# Editing a minibinder against an Entamoeba cyclin-dependent kinase

The target was a cyclin-dependent kinase from Entamoeba. Its site comprised a helix and neighbouring loops, with hydrophobic side chains bordered by charged ones. All structures were predicted, and every statement about binding was inferred from them without measurement.

Target sequence: MSDIPVQKTNEPKLTLKEIIGQRYSKTGKKITDFFGVVYQAKDEKKAIPVSIKLYQQSEEDIDGIQSNCLREIAILKKLNHNNIIKMIDYYYGIEGCYIVFESCDRNLEEYIKTFAGELSLNTVQLISKQLLEAVEYLHSHRILHRDIRPSNIILSLSRTIKLTNFSLSRQVTIPIRKYTQEVANIWYRAPEIILGDQGYGTGVDIWSVGCVVAELINSKPLFSGDCKIGQLFQIFQIFGTPTEESWPGVTQMINWSNRFPKFKGKTLHSVCSRIGDQGIDLLNKMLCCYPNKRIDAKEALNHPFISFYN

Starting 63-residue binder: MTPEERRKALKEFLEFLEKVRQMAAFAEVLIEMGKPPEEVRRHRHGVRRTLREYMEEHPELFQ

A model of the two together, with the target as the first chain:
């Protein structure tokens, strides 16, 4: 069989940006995430605003195959919920990959900064309910989001929130793939992940929701460590350093050390009192360090802080 | 501040300092575990930031 290379042609190849430009025009600023860039655009064919996520080549891509893009598309195809970002279209080819989403103007991080601690309790309850509805939907479909944080939550003009950025999401039946995820924000990461649990479950998303809800009240992150261990110590400063009594098996975890400082803990009331007694009760259940006792999304939706609203 | 309030605040600060000392000492544990130097530097930076933020929140103790 001949090994002769394919004959060259003088036909120009379109770049991914040229392919995008045949239908879409950029209208606003871009936001960089781990796997690519998201920017505002206009669909010139339909005359509607959209957001486009343009994937960047990763070191794990071989011969133009962008596995992260395909994984995100596959997950997004399964999802249809009012509080989850809608994928309108996508492109996957040798030139690269992009995903087109419904238009998004601002994220919750920007929204929190705008109000600087003046969000009403009713607004916090409304946002919390919608976030928990999105998370309950994902968990009922056996999907973990794994990157819930204010910058991945958008707010529409109708005050509807939508969960975005499924680049780190996983289907529960798929083995966890080890990535260099050290650049991802650790402030919303559950303590079991930091301690090295490889078999964690839906509780990791509940922890992240608890961090977001507290941040809605405080207008600043509840835990803002500079590294994984610093994050863990901030968590322990509030809830106390766990023991085998409070968290059976904790001292056997990969990243546990008997030399951790033994923090006594405080109360959430000392750092988040504006949320009120019902809110404190819910936050304590969502931010339970022992994952087996952490509230799930379905139960959280029935909690008085959430269910008495509306 | 009343004298009683100042004494209580000083006691709380000294207890906080002991925790900061324990967090700082954990840098040696990270070194013994073979963690990269950048991780140890981030840990030390975080400990210093924790102390600085406490002092900024309690200016009455440092005047």
């Amino acid at each position: 069989m001949s090994d002769i290379p394919v004959q060259k042609t003088n036909e120009p190849k379109l770049t991914l940006k040229e392919i995008i430009g045949q239908r879409y025009s950029k209208t606003g600023k871009k936001i960089t995430d781990f796997f690519g860039v998201v920017y505002q655009a206009k669909d010139e064919k339909k005359a509607i605003p959209v957001s486009i996520k343009l994937y960047q080549q990763s070191e794990e891509d071989i011969d133009g195959i962008q596995s992260n893009c395909l994984r995100e598309i596959a997950i997004l195809k399964k999802l249809n919920h009012n509080n989850i970002i809608k994928m309108i279209d996508y492109y996957y080819g040798i030139e690269g990959c992009y995903i087109v989403f419904e238009s998004c103007d601002r994220n919750l991080e920007e929204y929190i900064k705008t109000f600087a601690g003046e969000l009403s309790l009713n607004t916090v309850q409304l946002i919390s309910k919608q976030l928990l509805e999105a998370v309950e939907y994902l968990h009922s479909h056996r999907i973990l989001h794994r990157d819930i944080r204010p910058s991945n939550i958008i707010l529409s003009l109708s005050r509807t929130i939508k969960l975005t950025n499924f680049s780190l999401s996983r289907q529960v039946t798929i083995p966890i793939r080890k990535y260099t995820q050290e650049v991802a924000n650790i402030w919303y990461r559950a303590p079991e992940i930091i301690l090295g649990d490889q078999g964690y479950g839906t509780g990791v998303d509940i922890w992240s929701v608890g961090c977001v809800v507290a941040e809605l009240i405080n207008s600043k992150p509840l835990f803002s460590g500079d590294c994984k261990i610093g994050q863990l110590f901030q968590i322990f400063q509030i809830f106390g350093t766990p023991t085998e009594e409070s968290w059976p098996g904790v001292t056997q975890m990969i990243n546990w050390s008997n030399r951790f400082p033994k923090f006594k803990g405080k109360t959430l009331h000392s750092v988040c009192s504006r949320i009120g007694d019902q809110g404190i009760d819910l936050l304590n259940k969502m931010l339970c360090c022992y994952p087996n006792k952490r509230i799930d999304a379905k139960e959280a939706l029935n909690h008085p802080f959430i269910s008495f609203y509306n | 501040m009343t004298p009683e309030e100042r004494r209580k605040a000083l006691k709380e600060f000294l207890e906080f300092l002991e925790k900061v000392r324990q967090m700082a000492a954990f840098a040696e544990v990270l070194i013994e575990m073979g963690k990269p130097p950048e991780e140890v530097r981030r840990h030390r930076h975080g400990v210093r930031r924790t102390l600085r933020e406490y002092m900024e929140e309690h200016p009455e103790l440092f005047q």

The binder's first helix laid Met23 and Phe26 against a target patch that included Ile229, Phe233, Phe260 and Phe263. Its second helix reached the target loop around Asp226. Each step edited the best design so far, called the parent.

## Step 1: Phe26Glu/Glu32Ser

Binder Phe26 lay against target Ile229, Phe233, Ser257, Arg259 and Phe260, while binder Glu32 formed a salt bridge with Arg259. Predicted binding was far weaker. No reliable pose emerged. Burying a carboxylate among hydrophobic residues was probably costly, although the lost salt bridge may have contributed.

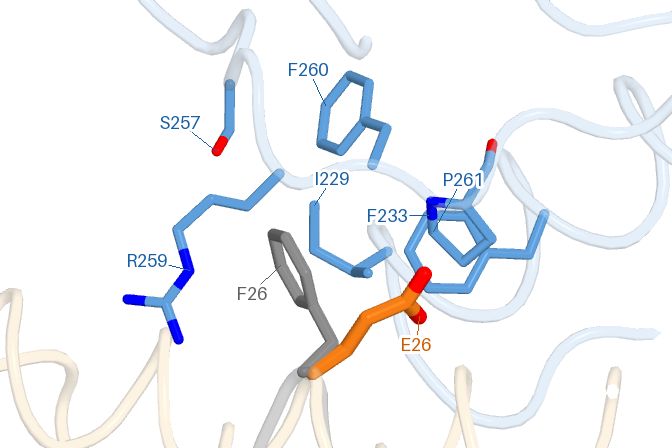
Phe26Glu overlaid on the parent's pose near target Ile229, Phe233 and Phe260, with the old side chain gray, the new orange and target residues blue. The close-ups each come from a single predicted structure, whose polar contacts are dashed; the discussion ignores those that don't recur across predictions.

## Step 2: Gly46Leu/Arg49Ser

On the binder's second helix, Gly46 grazed target Asp226, and Arg49 formed a salt bridge with that aspartate and a hydrogen bond to the target Ser224 backbone. The variant was predicted to bind much worse. Its placement was uncertain, and the loss of arginine's polar contacts could not be separated from the effect of leucine.

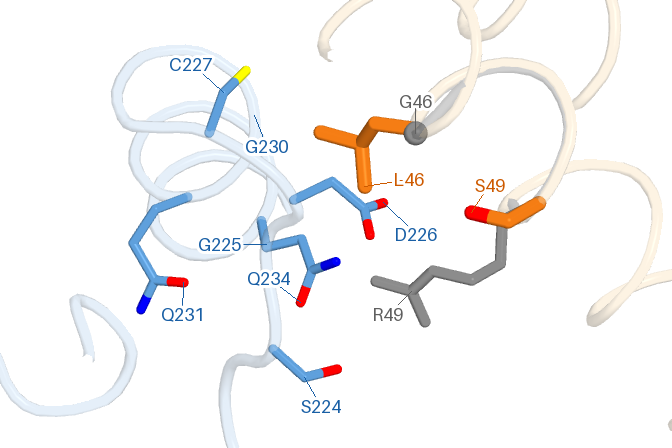
Gly46Leu/Arg49Ser overlaid on the parent's pose beside target Ser224 and Asp226.

## Step 3: Gln22Gly

Gln22, on the binder's first helix, rested against target Pro261. Predicted affinity was essentially unchanged, and the parent was retained. Glycine hardly reached the proline, suggesting that this contact contributed little.

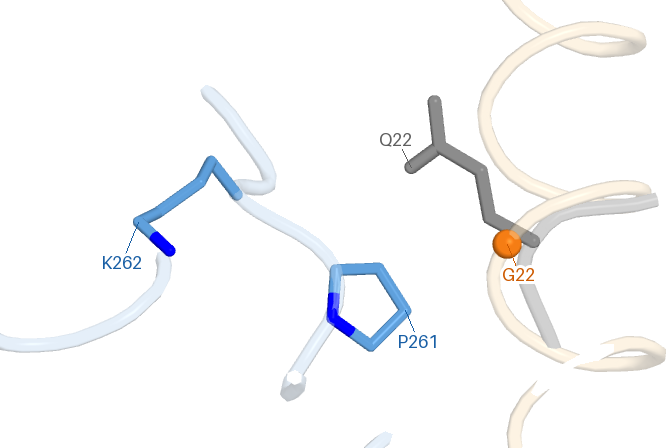
Gln22Gly beside target Pro261 and Lys262.

## Step 4: Gln22Ala/Glu32Gly/Arg42Gln

Binder Gln22 touched target Pro261, Glu32 paired with target Arg259, and Arg42 brushed target Asp226 and Cys227. Predicted affinity fell sharply. The complex could not be modelled confidently. Since position 22 had tolerated glycine, the other edits were likelier causes, perhaps through lost charge attraction or a less stable helix.

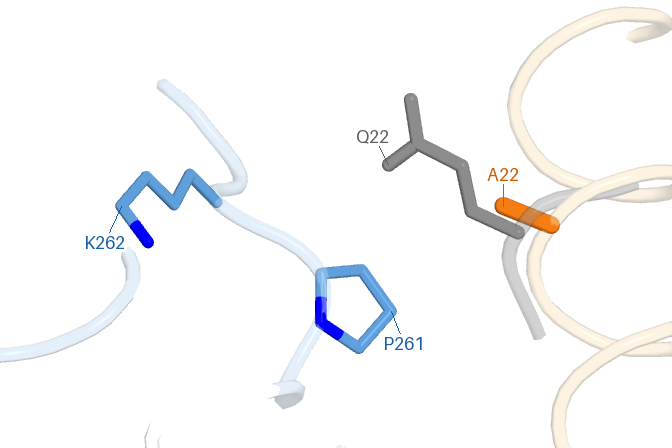
Gln22Ala overlaid on the parent's pose near target Pro261 and Lys262.

## Step 5: Arg49Glu

This edit reversed the charge of binder Arg49, the partner of target Ser224 and Asp226. Predicted binding stayed about level, leaving the parent in place. Glu49 made no lasting contact, but the binder's Gly46 backbone gained a hydrogen bond to Asp226, possibly compensating. Arginine thus appeared dispensable, and its loss alone was unlikely to explain step 2.

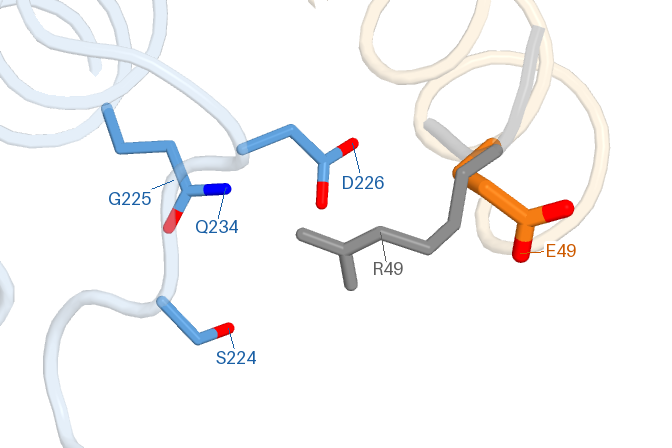
Arg49Glu near target Ser224 and Asp226.

## Step 6: Met23Asn/His43Gln/Gly46Ser

Binder Met23 contacted target Phe233 and Phe263, His43 also met Phe233, and Gly46 lay at the edge of target Asp226. The design was predicted to bind far worse. It had no dependable pose. A short, polar asparagine plausibly suited the aromatic patch poorly, but that edit was not isolated.

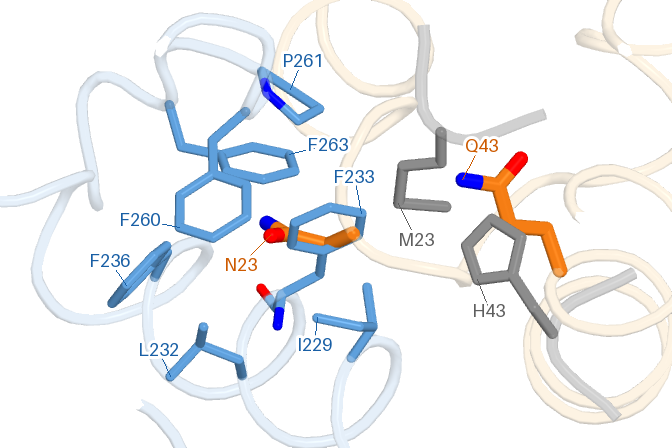
Met23Asn/His43Gln overlaid on the parent's pose near target Phe233 and Phe263.

## Step 7: Glu28Asp/Lys35Trp

Neither Glu28 in the binder's first helix nor Lys35 in the following loop had a persistent target contact. Predicted binding was much stronger, and both edits were carried forward. Asp28 still made no stable contact, whereas Trp35 lay against target Lys228, Ile229 and Asn255. The broad indole ring probably extended the buried surface, though neither edit was tested alone.

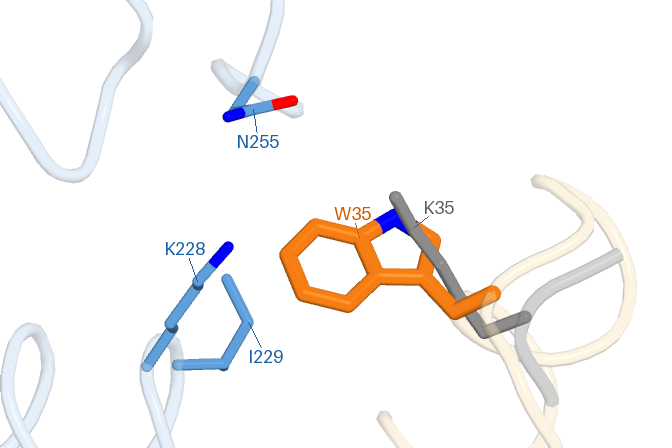
Lys35Trp beside target Lys228, Ile229 and Asn255.

## Step 8: Gly46Phe

Binder Gly46, lacking a side chain, only skimmed target Asp226. Predicted affinity rose, and this variant became the parent. Phe46 covered target Gly225, Asp226, Gly230 and Gln234, and binder Arg49 gained another hydrogen bond to target Ser224. Glycines leave the backbone exposed, which may have offered a good seat for a flat ring.

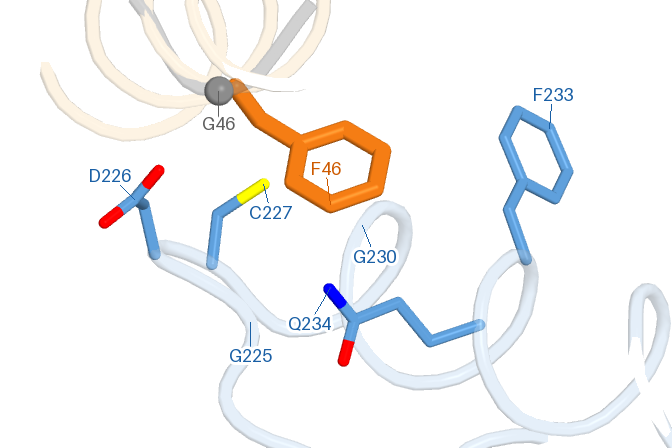
Gly46Phe near target Gly225, Asp226, Gly230 and Gln234.

## Step 9: Phe26Leu/Phe46Leu/Arg49Pro

Binder Phe26 occupied the hydrophobic patch, Phe46 covered the surface around target Gly230, and Arg49 engaged target Ser224 and Asp226. Predicted binding became far weaker. No trustworthy pose remained. The smaller leucines may have packed less fully, and proline may have distorted the second helix.

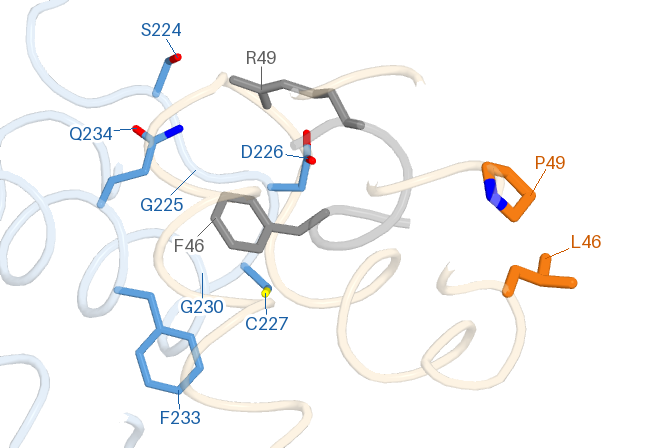
Phe46Leu/Arg49Pro overlaid on the parent's pose near target Ser224, Asp226 and Gly230.

## Step 10: Val29Glu/His43Leu/His45Asn

Binder Val29 touched target Arg259, His43 touched target Phe233, and His45 hydrogen-bonded to target Asp226. Predicted affinity fell steeply. Glu29 nevertheless formed a salt bridge with Arg259, Leu43 met target Cys227, Ile229 and Phe233, and binder Arg42 settled against Cys227. However, Asn45 and binder Phe46 lost Asp226, and binder Trp35 lost target Lys228 and Asn255. These losses may have outweighed the gains.

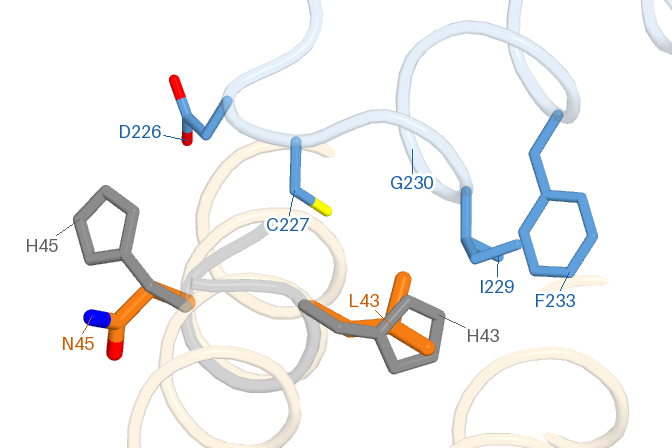
His43Leu/His45Asn near target Asp226, Cys227, Ile229 and Phe233.

## Step 11: Met23Ile

Binder Met23 sat against target Phe233 and Phe263. With this single edit, the design was predicted to bind much worse. Ile23 touched the same two rings, so the contacts did not explain the result. Methionine's longer, flexible chain may have fitted more closely than a branched one.

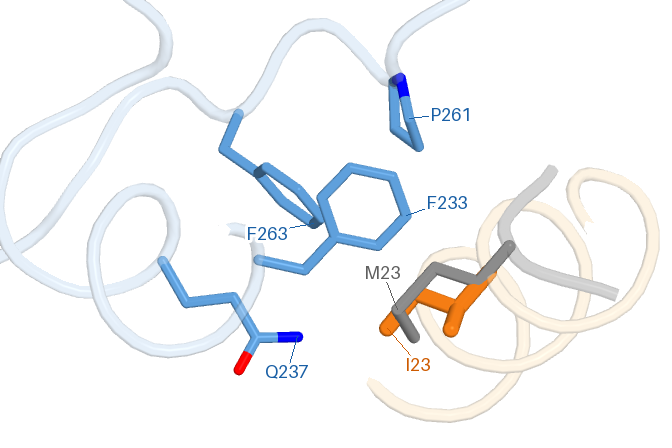
Met23Ile beside target Phe233 and Phe263.

## Step 12: Met23Leu/Phe26Tyr/Glu39Val

Binder Met23 and Phe26 shared the patch around target Phe233, while Glu39 lightly touched target Cys227 and Lys228. Much weaker predicted binding followed. The binder could not be placed with confidence. Leucine's branching or tyrosine's hydroxyl may have disturbed a close fit, though Val39 could also have mattered.

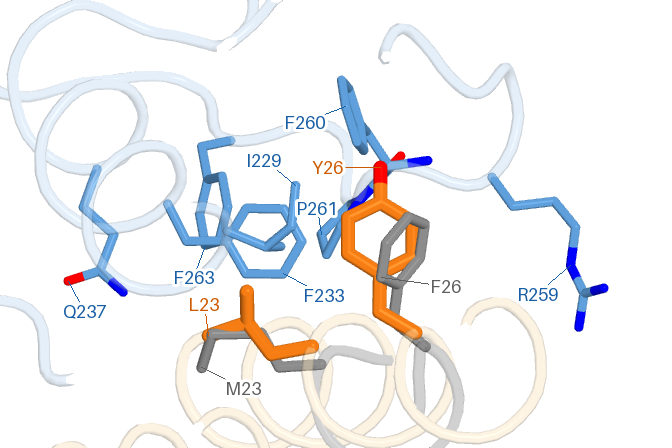
Met23Leu/Phe26Tyr overlaid on the parent's pose near target Phe233, Phe260 and Phe263.

## Step 13: Val20Ile/His43Tyr/Pro59Ala

Binder His43 leaned on target Phe233, whereas Val20 in the first helix and Pro59 in a loop had no consistent target contact. The variant was predicted to bind better, and all three edits were kept. Of the new residues, only Tyr43 engaged the target, spanning Cys227, Ile229 and Phe233. Its larger ring plausibly improved packing, but it was not isolated, and Leu43 had reached the same residues in step 10.

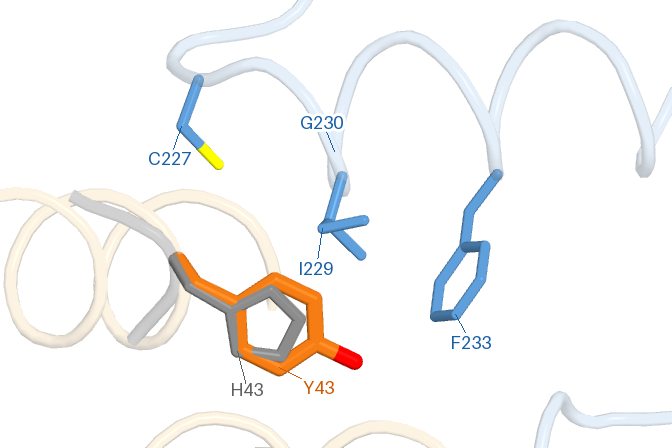
His43Tyr near target Cys227, Ile229 and Phe233.

## Step 14: Phe46Lys

Binder Phe46 rested on target Asp226, Gly230 and Gln234. Predicted affinity fell greatly, so the edit was discarded. No convincing pose was found. Although lysine could in principle pair with Asp226, this surface apparently favored a flat ring over a flexible, charged chain.

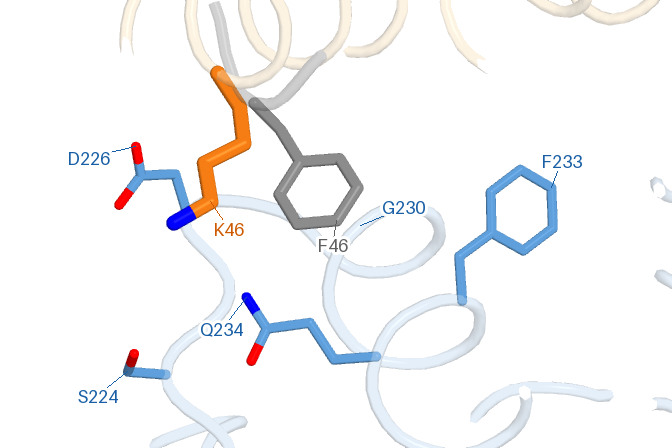
Phe46Lys near target Asp226, Gly230 and Gln234.

## Final design: Val20Ile/Glu28Asp/Lys35Trp/His43Tyr/Gly46Phe/Pro59Ala

The best design came from step 13 and included the edits of steps 7 and 8. It was predicted to bind far better than the start, with a confidently modelled interface.

Final sequence: MTPEERRKALKEFLEFLEKIRQMAAFADVLIEMGWPPEEVRRYRHFVRRTLREYMEEHAELFQ

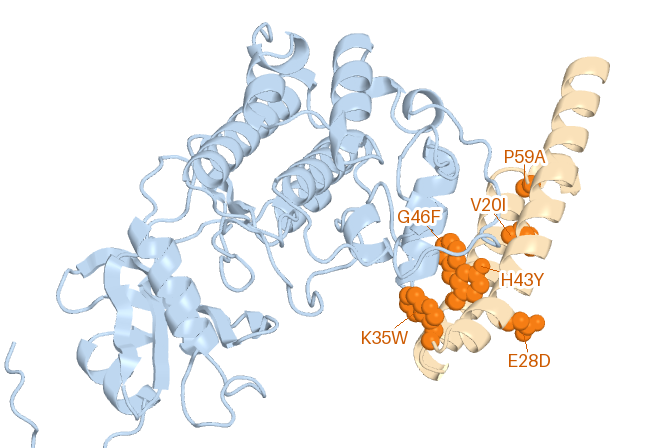
The final complex, with the target pale blue, the binder pale orange and the side chains changed from the start as orange spheres.

The predictions favored a hydrophobic core, with binder Met23 against target Phe233 and Phe263 and binder Phe26 against target Ile229, Phe233 and Phe260. Around it they favored aromatic binder residues: Phe46 over target Gly230 and Gln234 and, less certainly, Trp35 and Tyr43 beside target Ile229. Single edits supported Met23 and Phe46 most directly.

At the rim, binder Glu32 and Arg49 paired with target Arg259 and Asp226, respectively. Glu32 seemed worth keeping, although it was only replaced in combination, while Gln22 and Arg49 each tolerated an edit in the starting design. The predictions argued against isoleucine at position 23, lysine at 46 and, on evidence from combined edits, replacing Phe26 even with a similar residue.